# Nanobody design against hydrolase TatD

Target, hydrolase TatD from Bdellovibrionota: MAIPVLIDSHCHLNYDYAPKTAEDLVREAALFGVKTLVTIGVDIPSIKQVQTLSDRFPEIYHTIGVHPHEASTLTASDWDILRTAVKHPKCRGIGEVGLDYHYDHSPRETQKDRLREQLAFAAEAGLPVIIHSREAEEDLLEILRDYVRAVPAGRIPGVIHCFTGTLAFGEACLDLGFYISFSGLITFKNSESIREAARRFPLERLLVETDAPYLAPVPFRGKRCEPSMVVETARRLAEVRGMPFAELAQATTDNARRFFSIPLEPIQA

Starting nanobody, numbered sequentially: QLQLVESGGGLVQAGGSMRLSCAASRNIDIYDFGWHRQAPGKQRELVAKISRFGTNYADSVKGRFTISRDNTKNTVYLQMNSLKVEDTAVYYCAANEYGDDEKYWGQGTQVTVSS

Predicted complex (target, then binder):
Amino acid sequence: MAIPVLIDSHCHLNYDYAPKTAEDLVREAALFGVKTLVTIGVDIPSIKQVQTLSDRFPEIYHTIGVHPHEASTLTASDWDILRTAVKHPKCRGIGEVGLDYHYDHSPRETQKDRLREQLAFAAEAGLPVIIHSREAEEDLLEILRDYVRAVPAGRIPGVIHCFTGTLAFGEACLDLGFYISFSGLITFKNSESIREAARRFPLERLLVETDAPYLAPVPFRGKRCEPSMVVETARRLAEVRGMPFAELAQATTDNARRFFSIPLEPIQA
Amino acid sequence: QLQLVESGGGLVQAGGSMRLSCAASRNIDIYDFGWHRQAPGKQRELVAKISRFGTNYADSVKGRFTISRDNTKNTVYLQMNSLKVEDTAVYYCAANEYGDDEKYWGQGTQVTVSS
């Protein structure tokens, strides 16, 4: 029986996984049918790292962006770097961007300004956004409603990554055209609200992710997460929806290919 | 499961210094940590927090307490300087995975500051 194909829509492959190399991670993911990995930039220094990974591995695509934790300063030189980097043929989104009022590492007005700037950049570049949201749903929705007005009809505006929000927040984002992504959190004992969202939200808007190295799904809970483990997240999503695993895997893979404009044949490095 | 064991508590005179340690049972690089304290008759309060993005401190300890971590030793520290009698409490180490709110707690270590 053929192993169902999956895409890990959000991971941080530039982080430290020693003793495993990036080659080990890609090879092990492929053994479990995880044939495409999207590695997510979080700041200016990460741009070279994610580009190097996507250049080396046909399986790897990347995004660029400045995470709300890193939002305090973007110089004119930093914007020149972003404008050049977005042209890379394997750059498939602007992210990770958004708001984080849980950690609150940058002033909230600075976070909102940097988010607005990067949303405008994404609209201009023709790329979808990868949204980080923690404890900031009201402010985020206000900003995303403005952003969607600048997104041409028929173009996908973005994804709410690692969804933990309320049903109302998720439905409002879906109404704006956003996709929703589920991480290993869906497998955690205390995540019934996340599972309820996963049951209700339209299948054609769902992605799966690891957020590696964080949030390893059951049974790997508490260990460093790796892209191969997205299989457990996808299995749990299928269970929650009452679907055969193979059908869920196909749906989320088709969704991710559409979202990221990933060709059926890998782009040669 | 992640297990946390605090050590380093004891009796110290006001104005003195003390370092608490929190030894973790596994690799800590994916975890955020906090030190909490509970004085007699009071609610447990967050004192210091460390994540990959930085540190935060309660106003009552800013400039006197420093949280740090050594990932190679799987240990988190709280350096406490210029101790005051009101710093007397049981100190607890707490951890959660980045992105998750479920906390793991240590057993606590007593710090007593005498005048």

All structures and binding outcomes here were computed, not measured.

## Step 1

The starting nanobody, the first template, received threonine in place of Arg26 and leucine in place of Arg52. Arg26 had hydrogen-bonded to the target's Gly222 backbone, and Arg52 to its Tyr15 and Tyr214. This binder was a far weaker predicted hit than the template. It could not be placed reliably, perhaps because those bonds had anchored it.

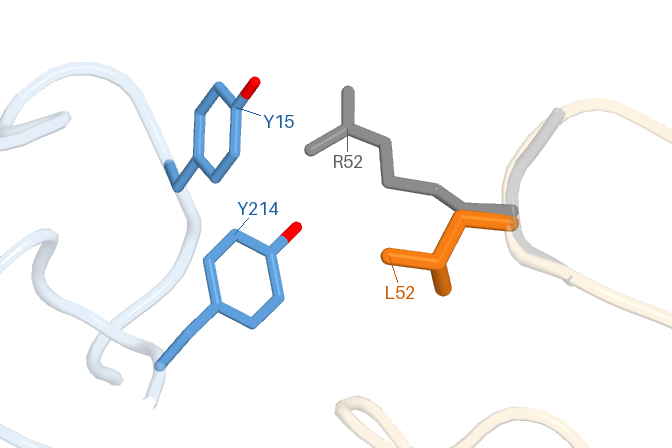
Leucine (orange) in place of Arg52 (gray), overlaid on the template's pose, with target Tyr15 and Tyr214 (blue). Throughout, dashed lines are the polar contacts of just the one model drawn; the description keeps to bonds found in a majority of the models.

## Step 2

CDR3 received glutamate in place of Tyr98, which had rested against target Tyr103 and Tyr214, and phenylalanine in place of Gly99, which had only grazed the target. The predicted outcome was a gain, and this became the template.

Glu98 formed a salt bridge with target Arg134, while Phe99 nestled against target Arg134, Thr164, Leu185, Phe188 and Leu215. Charge pairing, burial of a largely hydrophobic patch, or both probably helped.

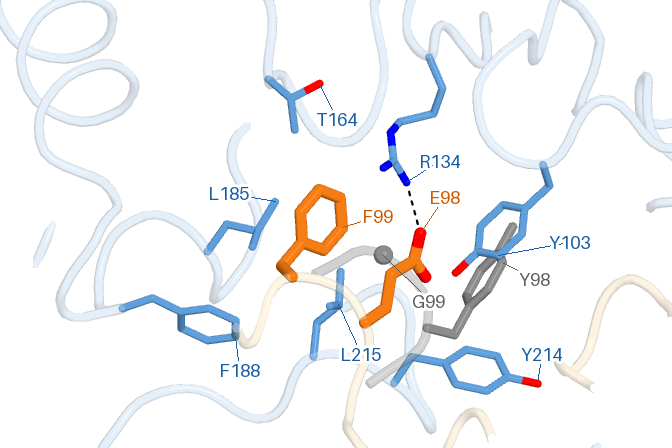
Glutamate and phenylalanine in place of Tyr98 and Gly99, with target Tyr103, Arg134, Leu185 and Phe188.

## Step 3

Leucine went in place of Gly54, which had skimmed target His105, and tryptophan in place of Asp100, which had paired with target Arg221. The binder was now predicted to bind less readily.

Leu54 reached target Tyr103 and His105, and Trp100 lay against target Phe188 and Arg221. The added packing apparently did not repay the lost salt bridge.

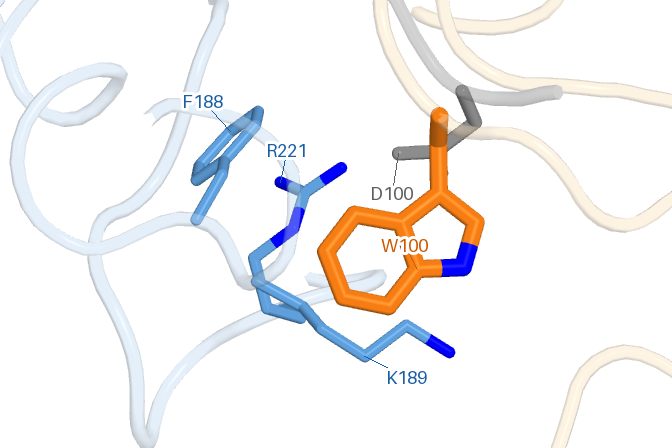
Tryptophan in place of Asp100, with target Phe188, Lys189 and Arg221.

## Step 4

Valine went in place of Ile30, which had contacted target Tyr214 and Gly222 through Arg224, and leucine in place of Asp101, which had hydrogen-bonded to target Asn190. Predicted affinity declined from the template's.

Val30 kept only Tyr214, Leu101 touched Asn190 without bonding, and binder Tyr31 lost its bond to Gly222. Shorter reach and lost hydrogen bonds were plausible causes.

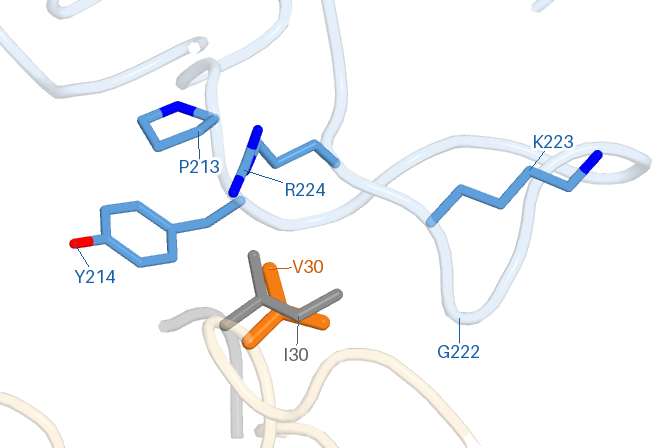
Valine in place of Ile30, with target Tyr214, Gly222, Lys223 and Arg224.

## Step 5

This step put proline in place of Arg26, a partner of target Gly222, and histidine in place of Phe99 on the hydrophobic patch. Relative to the template, the modelled interaction became weaker.

Pro26 made no lasting contact. His99 hydrogen-bonded to target Arg134 but lost target Thr164 and Phe188, and binder Glu98 lost its salt bridge. The smaller, polar ring may have covered the patch poorly.

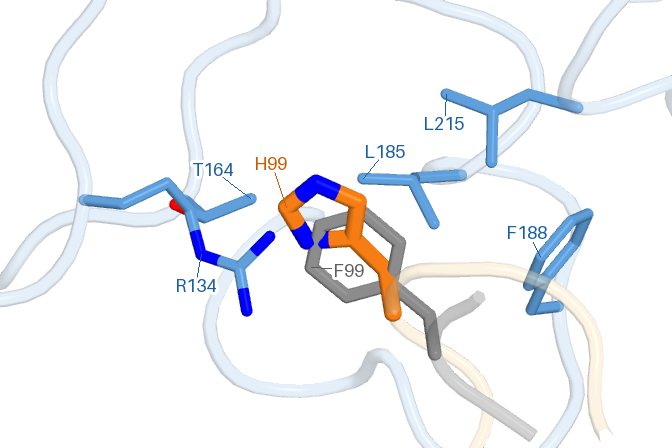
Histidine in place of Phe99, with target Arg134, Thr164 and Phe188.

## Step 6

Tryptophan went in place of Ile30 and tyrosine in place of Arg52; both old residues had leaned on target Tyr214. The replacements produced far weaker predicted binding. No dependable arrangement emerged, so contacts could not explain the loss, though the rings may have crowded Tyr214.

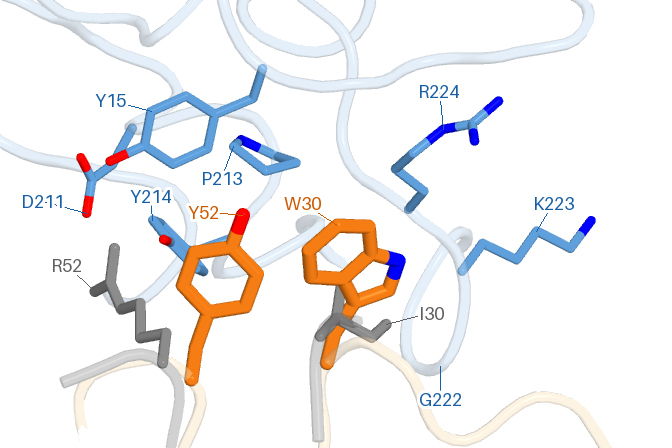
Tryptophan and tyrosine in place of Ile30 and Arg52, with target Asp211, Tyr214 and Arg224.

## Step 7

Phenylalanine went in place of both Asn27, which had touched target Arg224, and Gly54, near target His105. The result was a weaker predicted hit than the template.

Phe27 met target Lys223 and Arg224, and Phe54 met target Tyr103, but binder Ile30 lost target Gly222 and Lys223. The added bulk possibly shifted CDR1.

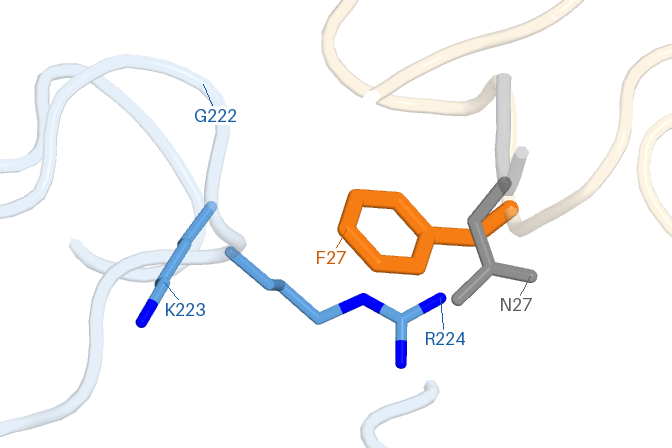
Phenylalanine in place of Asn27, with target Gly222, Lys223 and Arg224.

## Step 8

The binder received glutamate in place of Asn27, beside target Arg224, and tryptophan in place of Phe99 on the hydrophobic patch. Against the template, the computed outcome was a loss.

Both kept their predecessors' partners, Glu27 without forming a salt bridge, while binder Ile30 slipped off target Gly222. These contacts did little to explain the result.

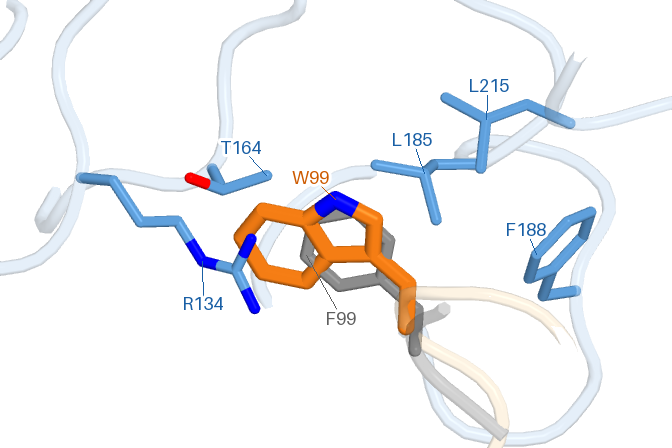
Tryptophan in place of Phe99, with target Leu185, Phe188 and Leu215.

## Step 9

Glutamate went in place of Arg52, which had lain against target Tyr214, and aspartate in place of Glu97, which had bonded to target Arg221 and the Gly222 backbone. The binder was now expected to bind far less readily. Its position on the target became uncertain; the charge reversal, the shorter acid or both could have been responsible.

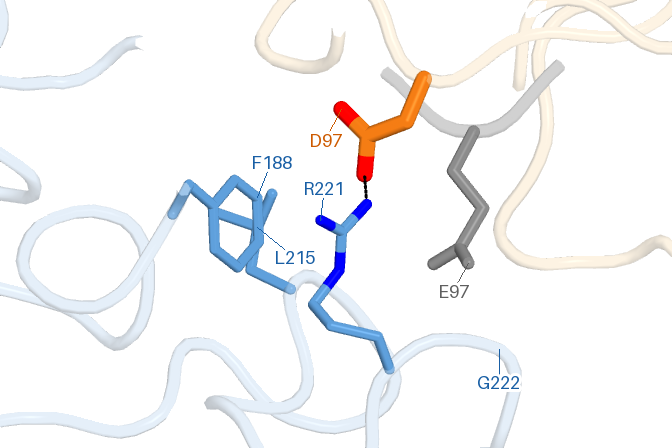
Aspartate in place of Glu97, with target Arg221 and Gly222.

## Step 10

This step put valine in place of Asn56, which had brushed target His105, and glutamine in place of Glu98, the partner of target Arg134. Predicted affinity fell below the template's.

Val56 held no contact, Gln98 offered Arg134 only a hydrogen bond, and binder Phe99 lost target Phe188. This suggested that the charge at position 98 mattered.

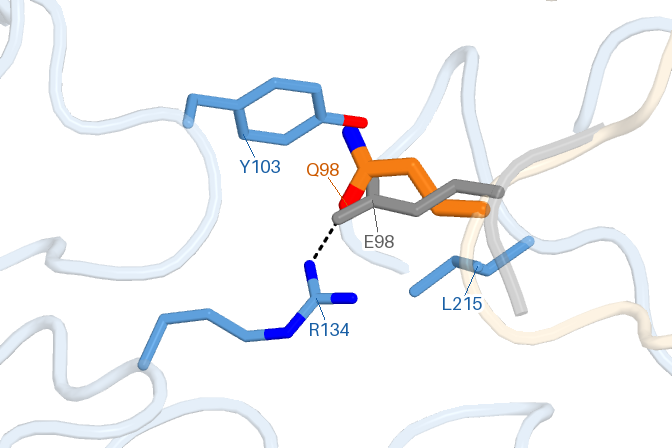
Glutamine in place of Glu98, with target Tyr103, Arg134 and Leu215.

## Step 11

Valine went in place of Phe33, which had no persistent target contact, and threonine in place of Ser51, which had scarcely reached target Tyr103 and His105. Together they made the modelled interaction stronger, and both entered the template.

Thr51 settled against Tyr103, binder Phe53 gained target His67, and Val33 stayed off the interface. Threonine's extra methyl may have improved the fit, although an indirect effect of Val33 remained possible.

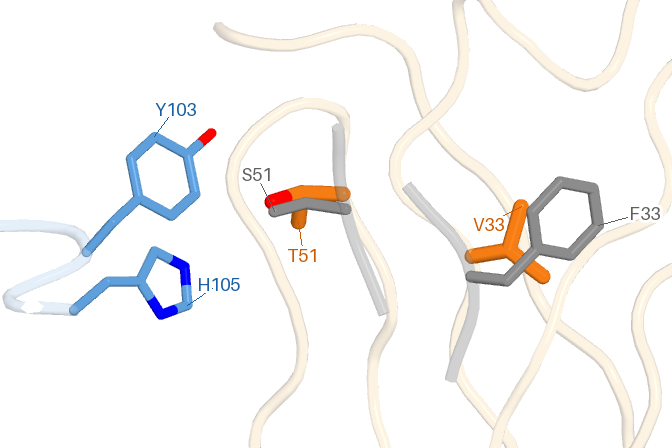
Threonine and valine in place of Ser51 and Phe33, with target Tyr103 and His105.

## Step 12

Tyrosine went in place of Phe53, which had contacted target His67, His69 and Tyr103, and leucine in place of Glu97, which had bonded to target Arg221 and Gly222. The pair produced tighter predicted binding and joined the template.

Tyr53 kept the same partners, Leu97 rested against Arg221, and binder Glu98 gained a backbone hydrogen bond with that arginine. The salt bridge at position 97 seemed dispensable, though neither replacement could be credited alone.

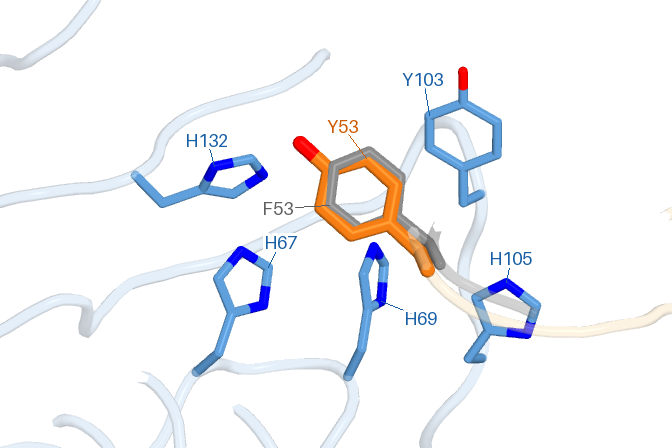
Tyrosine in place of Phe53, with target His67, His69 and Tyr103.

## Step 13

Phenylalanine returned in place of Tyr53, beside target His67, His69 and Tyr103, with arginine in place of Phe99 on the hydrophobic patch. This was a weaker predicted hit than the template.

Phe53 retained those neighbors. Arg99 sat close to target Arg134 and lost target Leu215, while binder Glu98 lost its salt bridge. Repulsion between the arginines was a likely contributor.

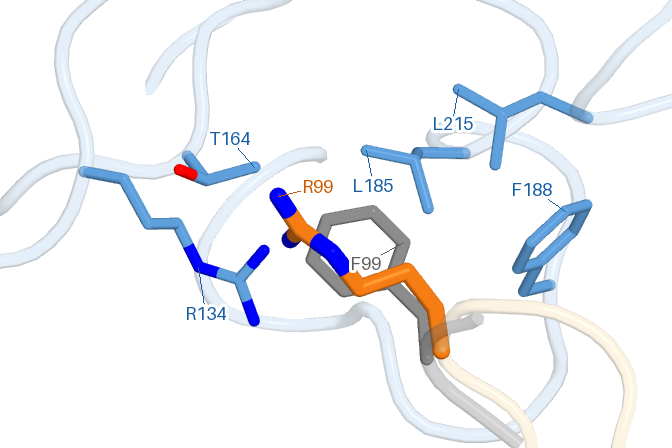
Arginine in place of Phe99, with target Arg134, Phe188 and Leu215.

## Step 14

Glutamate went in place of Arg26, by now only grazing target Gly222, and arginine again in place of the patch-covering Phe99. The predicted outcome was a loss against the template.

Glu26 remained peripheral, and Arg99 again approached target Arg134. This time binder Glu98 kept its salt bridge, pointing toward repulsion or poorer packing at position 99.

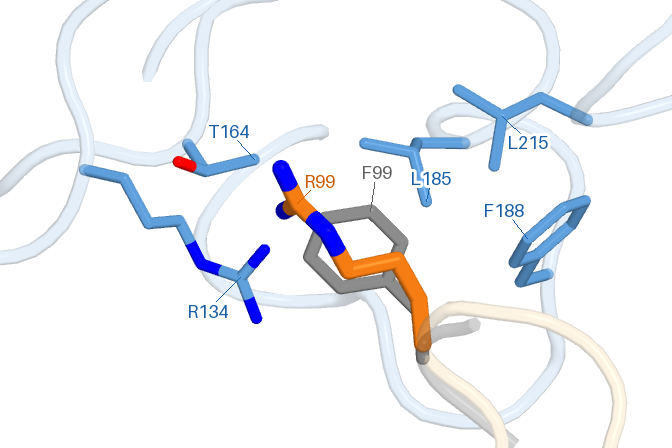
Arginine in place of Phe99, with target Arg134, Thr164 and Leu185.

## Step 15

Serine went in place of Asn56, at the edge of target His105, and tryptophan in place of Leu97, against target Arg221. The binder was predicted to bind less readily than the template.

Ser56 made no stable contact. Trp97 spread across target Phe188, Arg221 and Gly222, while binder Phe99 lost Phe188 and binder Glu98 lost its backbone bond. The large ring probably displaced its neighbors.

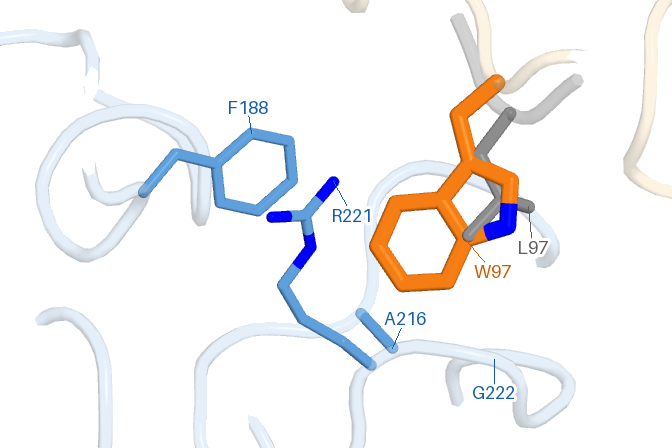
Tryptophan in place of Leu97, with target Phe188, Arg221 and Gly222.

## Final design and what the predictions favored

The best design came from step 12 and was predicted to bind far better than the start. It carried Val33, Thr51, Tyr53, Leu97, Glu98 and Phe99.

Final sequence: QLQLVESGGGLVQAGGSMRLSCAASRNIDIYDVGWHRQAPGKQRELVAKITRYGTNYADSVKGRFTISRDNTKNTVYLQMNSLKVEDTAVYYCAANLEFDDEKYWGQGTQVTVSS

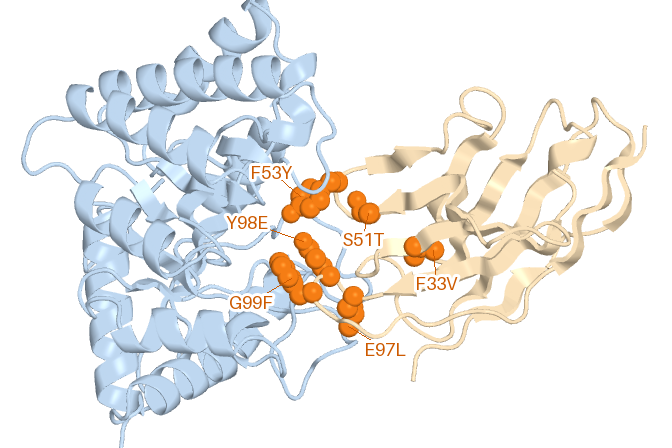
The final complex, with the target pale blue, the binder pale orange and replaced side chains as orange spheres.

In CDR3, the predictions favored phenylalanine at 99 on the target's Leu185, Phe188 and Leu215, acids at 98 and 100 facing its Arg134 and Arg221, and a medium-sized leucine at 97. In CDR2, they favored threonine at 51 and an aromatic at 53 around target Tyr103, with Arg52 against target Tyr214 and salt-bridged to target Asp211. In CDR1, Asp29 paired with target Arg224, Asp32 hydrogen-bonded to target Tyr103, and Ile30 spanned target Tyr214 and the Gly222 loop.

Replacements always came in pairs, so the cautions remained inferences. The predictions disfavored replacing Ile30, removing the CDR3 acids, adding bulk at 54, tryptophan at 97, and histidine, tryptophan or arginine at 99. Above all, they favored keeping Arg52, whose replacement accompanied every large loss.